Researcher: The target is the DNA-binding transcriptional regulator BolA, from Pseudomonadota.

Target sequence: MSAADTRPERIRERLIATFSPAVCLVEDESALHAGHAGAASGGGHYRIRLVSNLFEGKNRLNRHRLVYDCLSDLMQQEIHALAIVALAPSEATN

Starting minibinder: DFRRILDESQGPPVLIVVWLFKGRPYAAFYLIEKDDSLTPDEEFAKMPEEVRREFLAEAKRIVAAR

Modelled complex:
Amino acid sequence: MSAADTRPERIRERLIATFSPAVCLVEDESALHAGHAGAASGGGHYRIRLVSNLFEGKNRLNRHRLVYDCLSDLMQQEIHALAIVALAPSEATN
Amino acid sequence: DFRRILDESQGPPVLIVVWLFKGRPYAAFYLIEKDDSLTPDEEFAKMPEEVRREFLAEAKRIVAAR
């Protein structure tokens, strides 16, 4: 059994459960930067794109806080960096 | 101990500073403006003054060092 293979899925599952998003893309950027010093340190670097009604009327900081709170226990040990795009459906490209 | 997460992927960077103060975790969220000033989120104002002061001091050190 390998827990490492499920880490992006755990992040995605949490985001879906919390935000019921129209779009939920989770990319593990650590694999794209294999050989980079940051990747060698064992930290998880994730790019997240979410489109959800729950972001309507919220500013960018509020949206970051909502995503961070959803993932906060994972941030302690499994997530090193985040690049977050969180949009309301009205803001997503047509 | 302060922990920090910096998201430079979009517009003004978002800085998250996390601190365990008296056994309770606090997280401060800032936009880093073009002039390096820090704009906190609404939850920052609700923190105890002692905590807010320490967070702002740490956030300024982080911005100056980057």
């Amino acid at each position: 059994m390998s827990a490492a293979d499920t880490r992006p899925e755990r992040i995605r599952e949490r985001l879906i459960a919390t935000f019921s998003p129209a779009v939920c893309l989770v990319e593990d950027e650590s694999a794209l930067h294999a050989g980079h010093a940051g990747a060698a340190s064992g930290g998880g670097h994730y790019r997240i794109r979410l489109v959800s009604n729950l972001f309507e009327g919220k500013n960018r900081l509020n949206r970051h806080r909502l995503v961070y709170d959803c993932l906060s226990d994972l941030m302690q040990q499994e997530i090193h960096a985040l690049a977050i795009v969180a949009l309301a459906p009205s803001e997503a490209t047509n | 101990d302060f922990r920090r997460i910096l998201d430079e992927s979009q517009g003004p960077p978002v800085l998250i500073v996390v601190w365990l103060f008296k056994g309770r975790p606090y997280a401060a969220f800032y936009l880093i403006e073009k002039d390096d000033s820090l704009t906190p989120d609404e939850e920052f104002a609700k923190m105890p003054e002692e905590v807010r002061r320490e967070f702002l001091a740490e956030a300024k050190r982080i911005v100056a060092a980057r």

Modeller: All structures and binding outcomes here are predictions from modelled interfaces, not measurements.

Researcher: What happens with G11P and L20K together?

Modeller: Binder Gly11 grazes target Arg60, while Leu20 has no steady contact. The pair is predicted to strengthen binding, so this mutant becomes the parent sequence. Pro11 hydrogen-bonds through its backbone to Arg60, Lys20 stays free, and binder Glu43 gains a salt bridge with target Arg65. Proline may stiffen the loop, but neither mutation is tested alone.

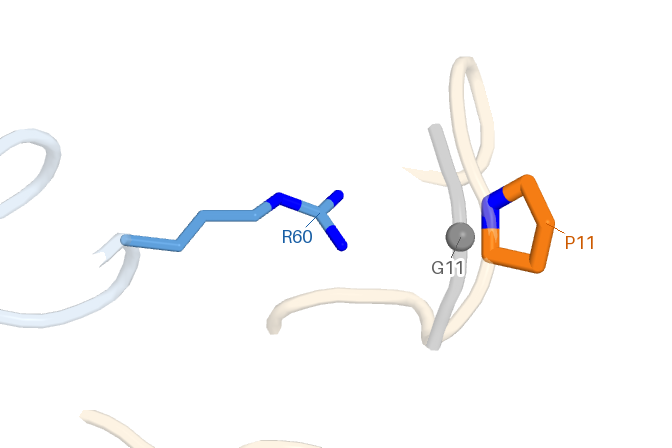
G11P beside target Arg60, with the old side chain gray, the new one orange and target residues blue. Dashes in these pictures mark polar contacts in a single prediction; only those that persist from model to model count as bonds in the text.

Researcher: And D1P?

Modeller: Binder Asp1 has no lasting hold on the target. The mutation is predicted to be neutral and is not kept. Pro1 also stays free, probably explaining the indifference.

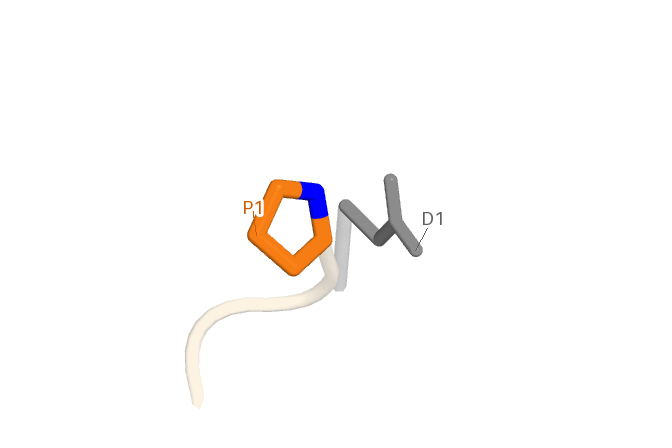
D1P, with no target residue close enough to draw.

Researcher: What about V14Y?

Modeller: Val14, in the binder's second strand, rests against target Leu61 and His64. Tyrosine is predicted to weaken binding sharply, so valine stays. No reliable pose emerges; the ring is probably too large to fit against this helix.

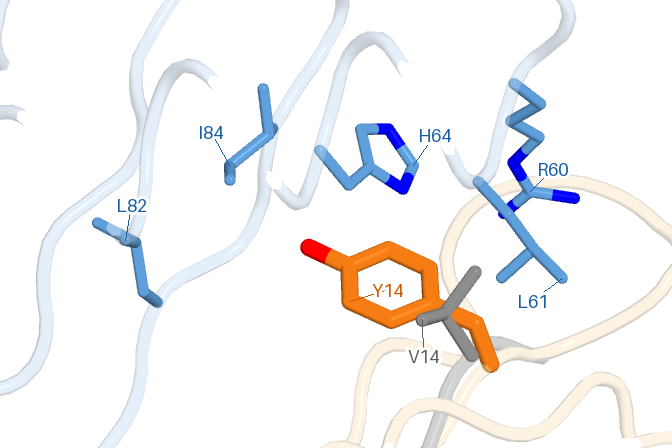
V14Y amid target Arg60, Leu61, His64, Leu82 and Ile84.

Researcher: How do R4H and P25Q fare together?

Modeller: Arg4, in the binder's first strand, brushes target His80; Pro25, in the third, makes no steady contact. This mutant is predicted to be beneficial and becomes the parent sequence. The pose shifts: His4 lies against target Ala81 and pairs backbone to backbone with His80 and Leu82, while binder Leu6 pairs with Leu82 and Ile84. Gln25 hydrogen-bonds to target Tyr68 and the Ser72 backbone. Extending the target's sheet and adding polar anchors could both help.

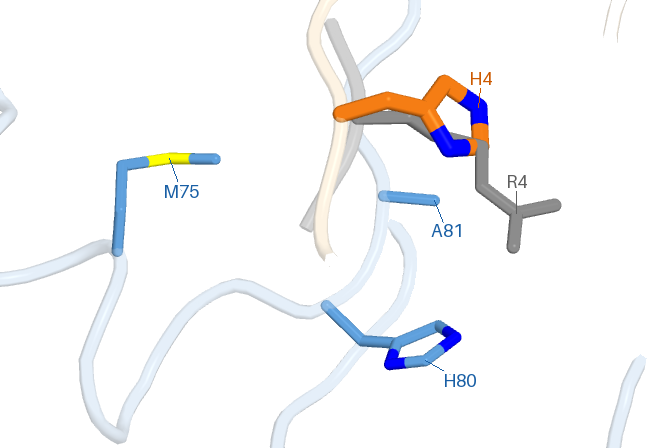
R4H near target Met75, His80 and Ala81, with the old binder laid onto the new pose.

Researcher: What does F55L do?

Modeller: Phe55, in the binder's second helix, has no stable target contact. Leucine is predicted to strengthen binding and joins the parent sequence. It makes no contact either, though binder Arg3 gains a hydrogen bond to the target's Gln76 backbone. Any effect is presumably indirect, perhaps through the binder's own packing.

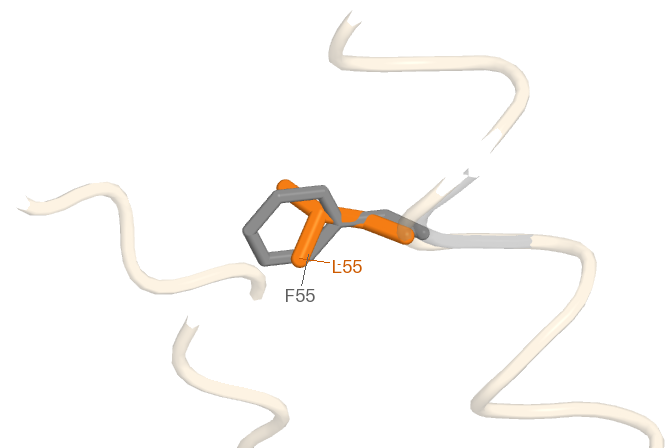
F55L, with no target residue within drawing range.

Researcher: How about D1E?

Modeller: Binder Asp1 now just skims target Ser41. Glutamate is predicted to be deleterious, and we keep aspartate. Glu1 has no steady partner, and the contacts do not explain the decline.

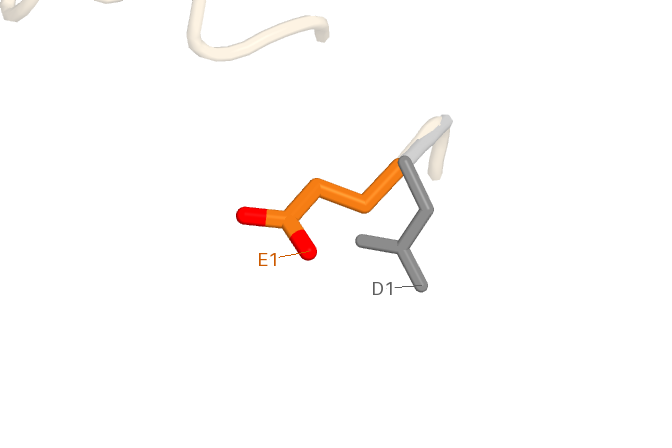
D1E, with the old binder overlaid on the new pose and no target residue nearby.

Researcher: And R3L with A27S?

Modeller: Binder Arg3 lies against target Met75 and His80 and hydrogen-bonds to the backbone of Gln76, Gln77 and Ile79. Binder Ala27 touches target Tyr68. The pair is predicted to weaken binding greatly and is dropped. In a shifted pose, Leu3 touches only Gln76, Ser27 makes a backbone hydrogen bond to target Arg65, and binder His4 loses its strand pairing. Leucine's side chain cannot donate hydrogen bonds, a plausible cause, though A27S may contribute.

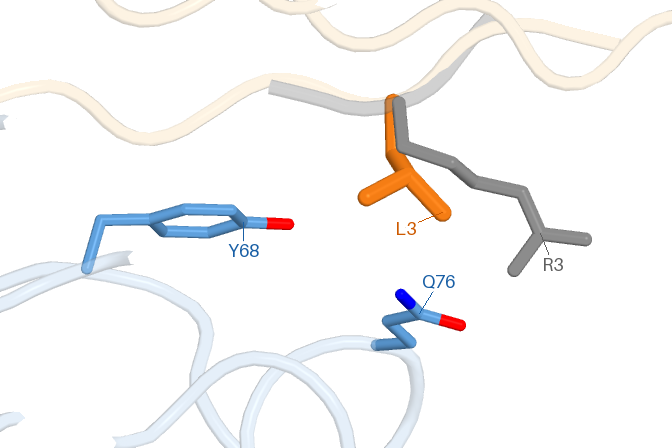
R3L near target Tyr68 and Gln76, with the old binder overlaid on the new pose.

Researcher: What about F2L with L31M?

Modeller: Binder Phe2 grazes target His80, and Leu31 sits against target Leu61. This mutant is predicted to be strongly deleterious, leaving the parent sequence unchanged. Leu2 is free, and Met31 reaches target Arg60 as well as Leu61. However, the pose moves and binder Arg3 loses its bonds to target Gln76 and Gln77, which may outweigh the added contact.

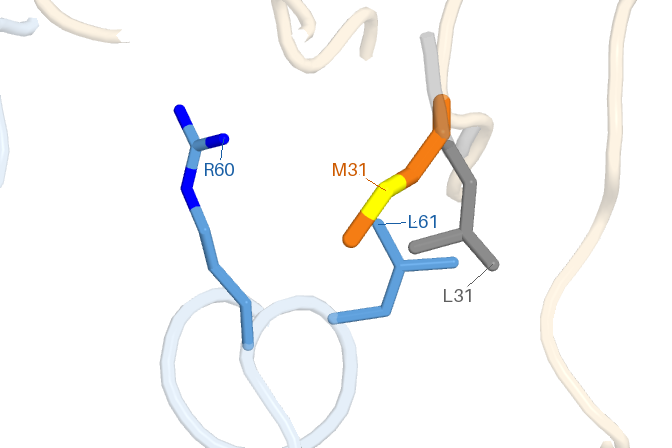
L31M beside target Arg60 and Leu61.

Researcher: And F2T with H4M?

Modeller: Binder Phe2 brushes target His80, while His4 pairs with His80 and Leu82 and touches Ala81. Binding is predicted to weaken markedly, so neither is kept. The pose shifts, Thr2 is free, Met4 only skims His80, and binder Arg3 is displaced. The strand pairing seems to fray, though either mutation could be responsible.

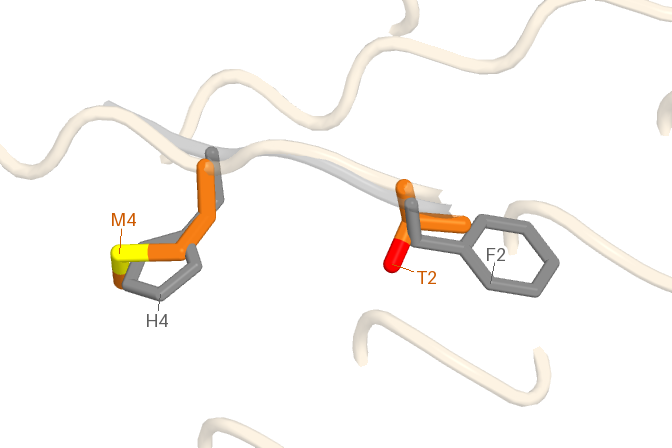
H4M and F2T, with the old binder overlaid on the new pose and no target residue nearby.

Researcher: What comes of D7K with K20R?

Modeller: Binder Asp7 forms a salt bridge with target Arg60, hydrogen-bonds to Arg60, His64 and the Ala86 backbone, and touches Ile84. Binder Lys20 grazes target Gln76. The combination is predicted to be highly deleterious and is set aside. In a shifted pose, Lys7 touches His64 and bonds to the target's Leu82 backbone, while Arg20 is free. Reversing the charge beside Arg60 is the likelier cause, though it is not isolated.

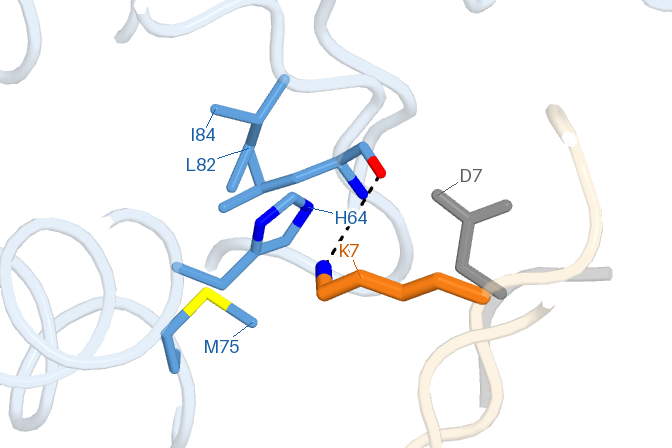
D7K among target His64, Met75, Leu82 and Ile84, with the old binder overlaid on the new pose.

Researcher: How about L6G with P13V?

Modeller: Binder Leu6 pairs through its backbone with target Leu82 and Ile84; Pro13 skims target Arg60. Together they are predicted to weaken binding substantially, and both are discarded. The binder docks differently, with Gly6 disengaged and Val13 against target Ala83 and Val85. Flexible glycine may destabilize the strand, and losing proline may loosen the loop.

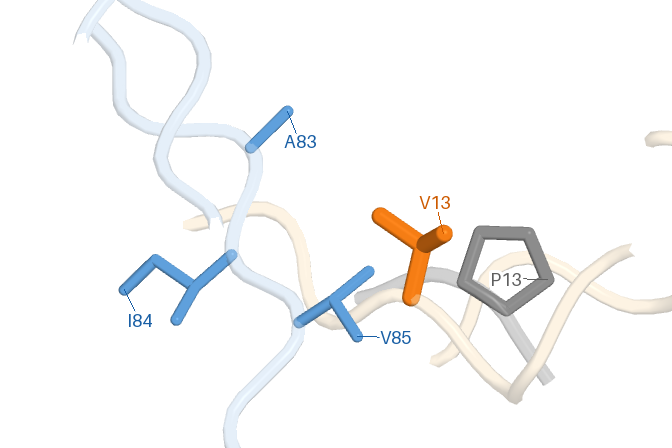
P13V near target Ala83, Ile84 and Val85, with the old binder overlaid on the new pose.

Researcher: What does R3Y do?

Modeller: Binder Arg3 holds the target's backbone at Gln76, Gln77 and Ile79. Tyrosine is predicted to be severely deleterious, so arginine remains. Tyr3 instead hydrogen-bonds to target Tyr68 and leans on Met75 and Gln76; the pose shifts and binder His4 unpairs. As with leucine, the loop's backbone oxygens probably miss a flexible, positive donor.

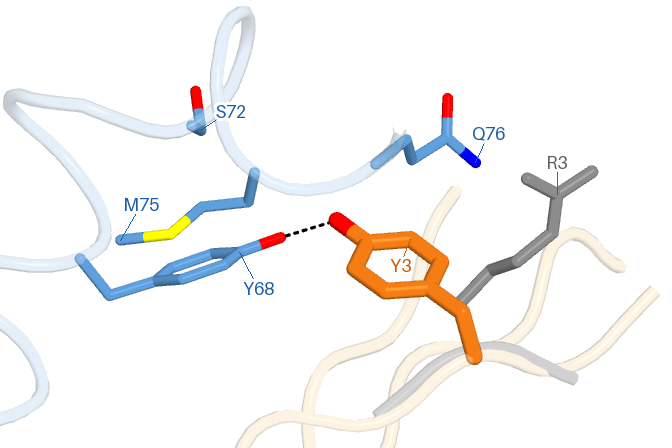
R3Y near target Tyr68, Ser72, Met75 and Gln76, with the old binder overlaid on the new pose.

Researcher: And E8M?

Modeller: Binder Glu8, in a loop, only brushes target Ile84. Methionine is predicted to weaken binding considerably and is not adopted. Met8 has no steady contact, while binder Arg3 lets go of target Gln77, Ile79 and His80. The contacts do not show why the effect travels that far.

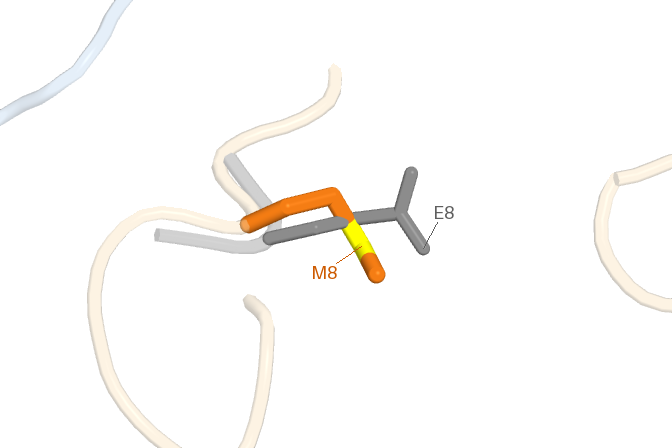
E8M, with the old binder overlaid on the new pose and no target residue nearby.

Researcher: What about R3K?

Modeller: Binder Arg3 bonds to the target's Gln76 to Ile79 loop and touches Met75 and His80. Lysine is predicted to leave binding about the same, and the parent sequence stands. Lys3 hydrogen-bonds to the Met75 and Gln76 backbone and still touches His80, suggesting that a long, positive donor is what matters.

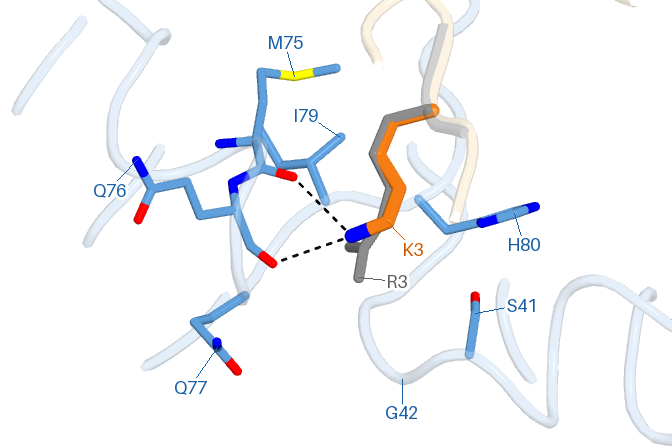
R3K near target Met75, Gln76, Gln77, Ile79 and His80.

Researcher: How does I5A fare?

Modeller: Ile5, in the binder's first strand, nestles against target Met75 and Leu82. Alanine is predicted to be neutral and is not carried forward. Ala5 touches target Leu82 and Ile84, so bulk appears dispensable here.

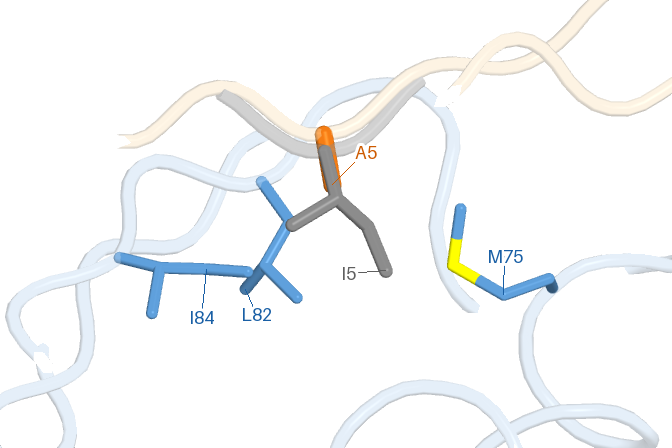
I5A beside target Met75, Leu82 and Ile84.

Researcher: And D41E?

Modeller: Binder Asp41, in a loop, forms a salt bridge with target Arg65. Glutamate is predicted to weaken binding sharply, so aspartate stays. Glu41 loses the bridge, and binder Arg3, Asp7 and Gln10 each lose a contact. With charge unchanged, the extra length probably misplaces the carboxylate.

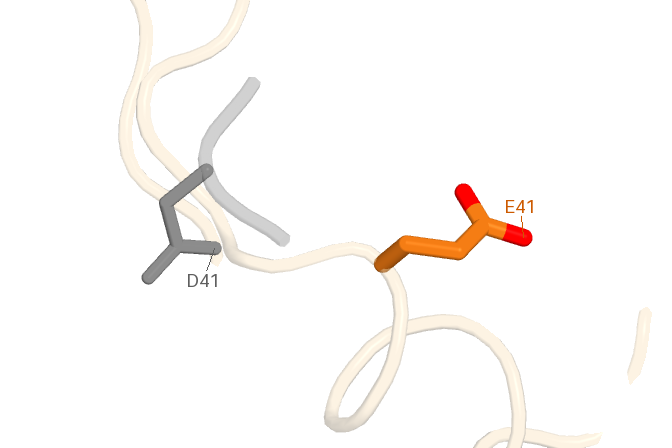
D41E, with the old binder overlaid on the new pose and no target residue nearby.

Researcher: Which design is best overall?

Modeller: The one carrying R4H, G11P, L20K, P25Q and F55L, which is predicted to bind far more strongly than the start, with a confidently modelled interface.

Final sequence: DFRHILDESQPPPVLIVVWKFKGRQYAAFYLIEKDDSLTPDEEFAKMPEEVRRELLAEAKRIVAAR

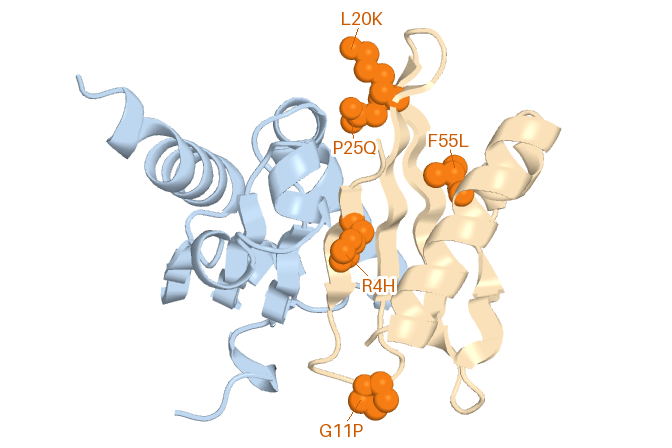
The final complex, with the target pale blue, the binder pale orange and side chains that differ from the start as orange spheres.

Researcher: What does this target want from a binder?

Modeller: The predictions favor a strand that extends the target's sheet, with binder His4 and Leu6 pairing along target His80, Leu82 and Ile84. On either side, they favor arginine or lysine at binder position 3, facing the backbone around target Gln76, and aspartate at 7, facing target Arg60 and His64.

Binder Val14, Ile16, Val18, Ala27, Phe29 and Leu31 form a nonpolar face over the target helix from Arg60 to Tyr68. Binder Gln25 adds hydrogen bonds to target Tyr68, Ser72 and Gln76, and the short acid Asp41 meets target Arg65. Binder position 5 tolerates alanine.

The predictions disfavor tyrosine at binder position 3 or 14, methionine at 8, and glutamate at 1 or 41. Leucine at 3, methionine at 4 or 31, glycine at 6, lysine at 7 and replacing Phe2 also look risky, although each appears only alongside another mutation.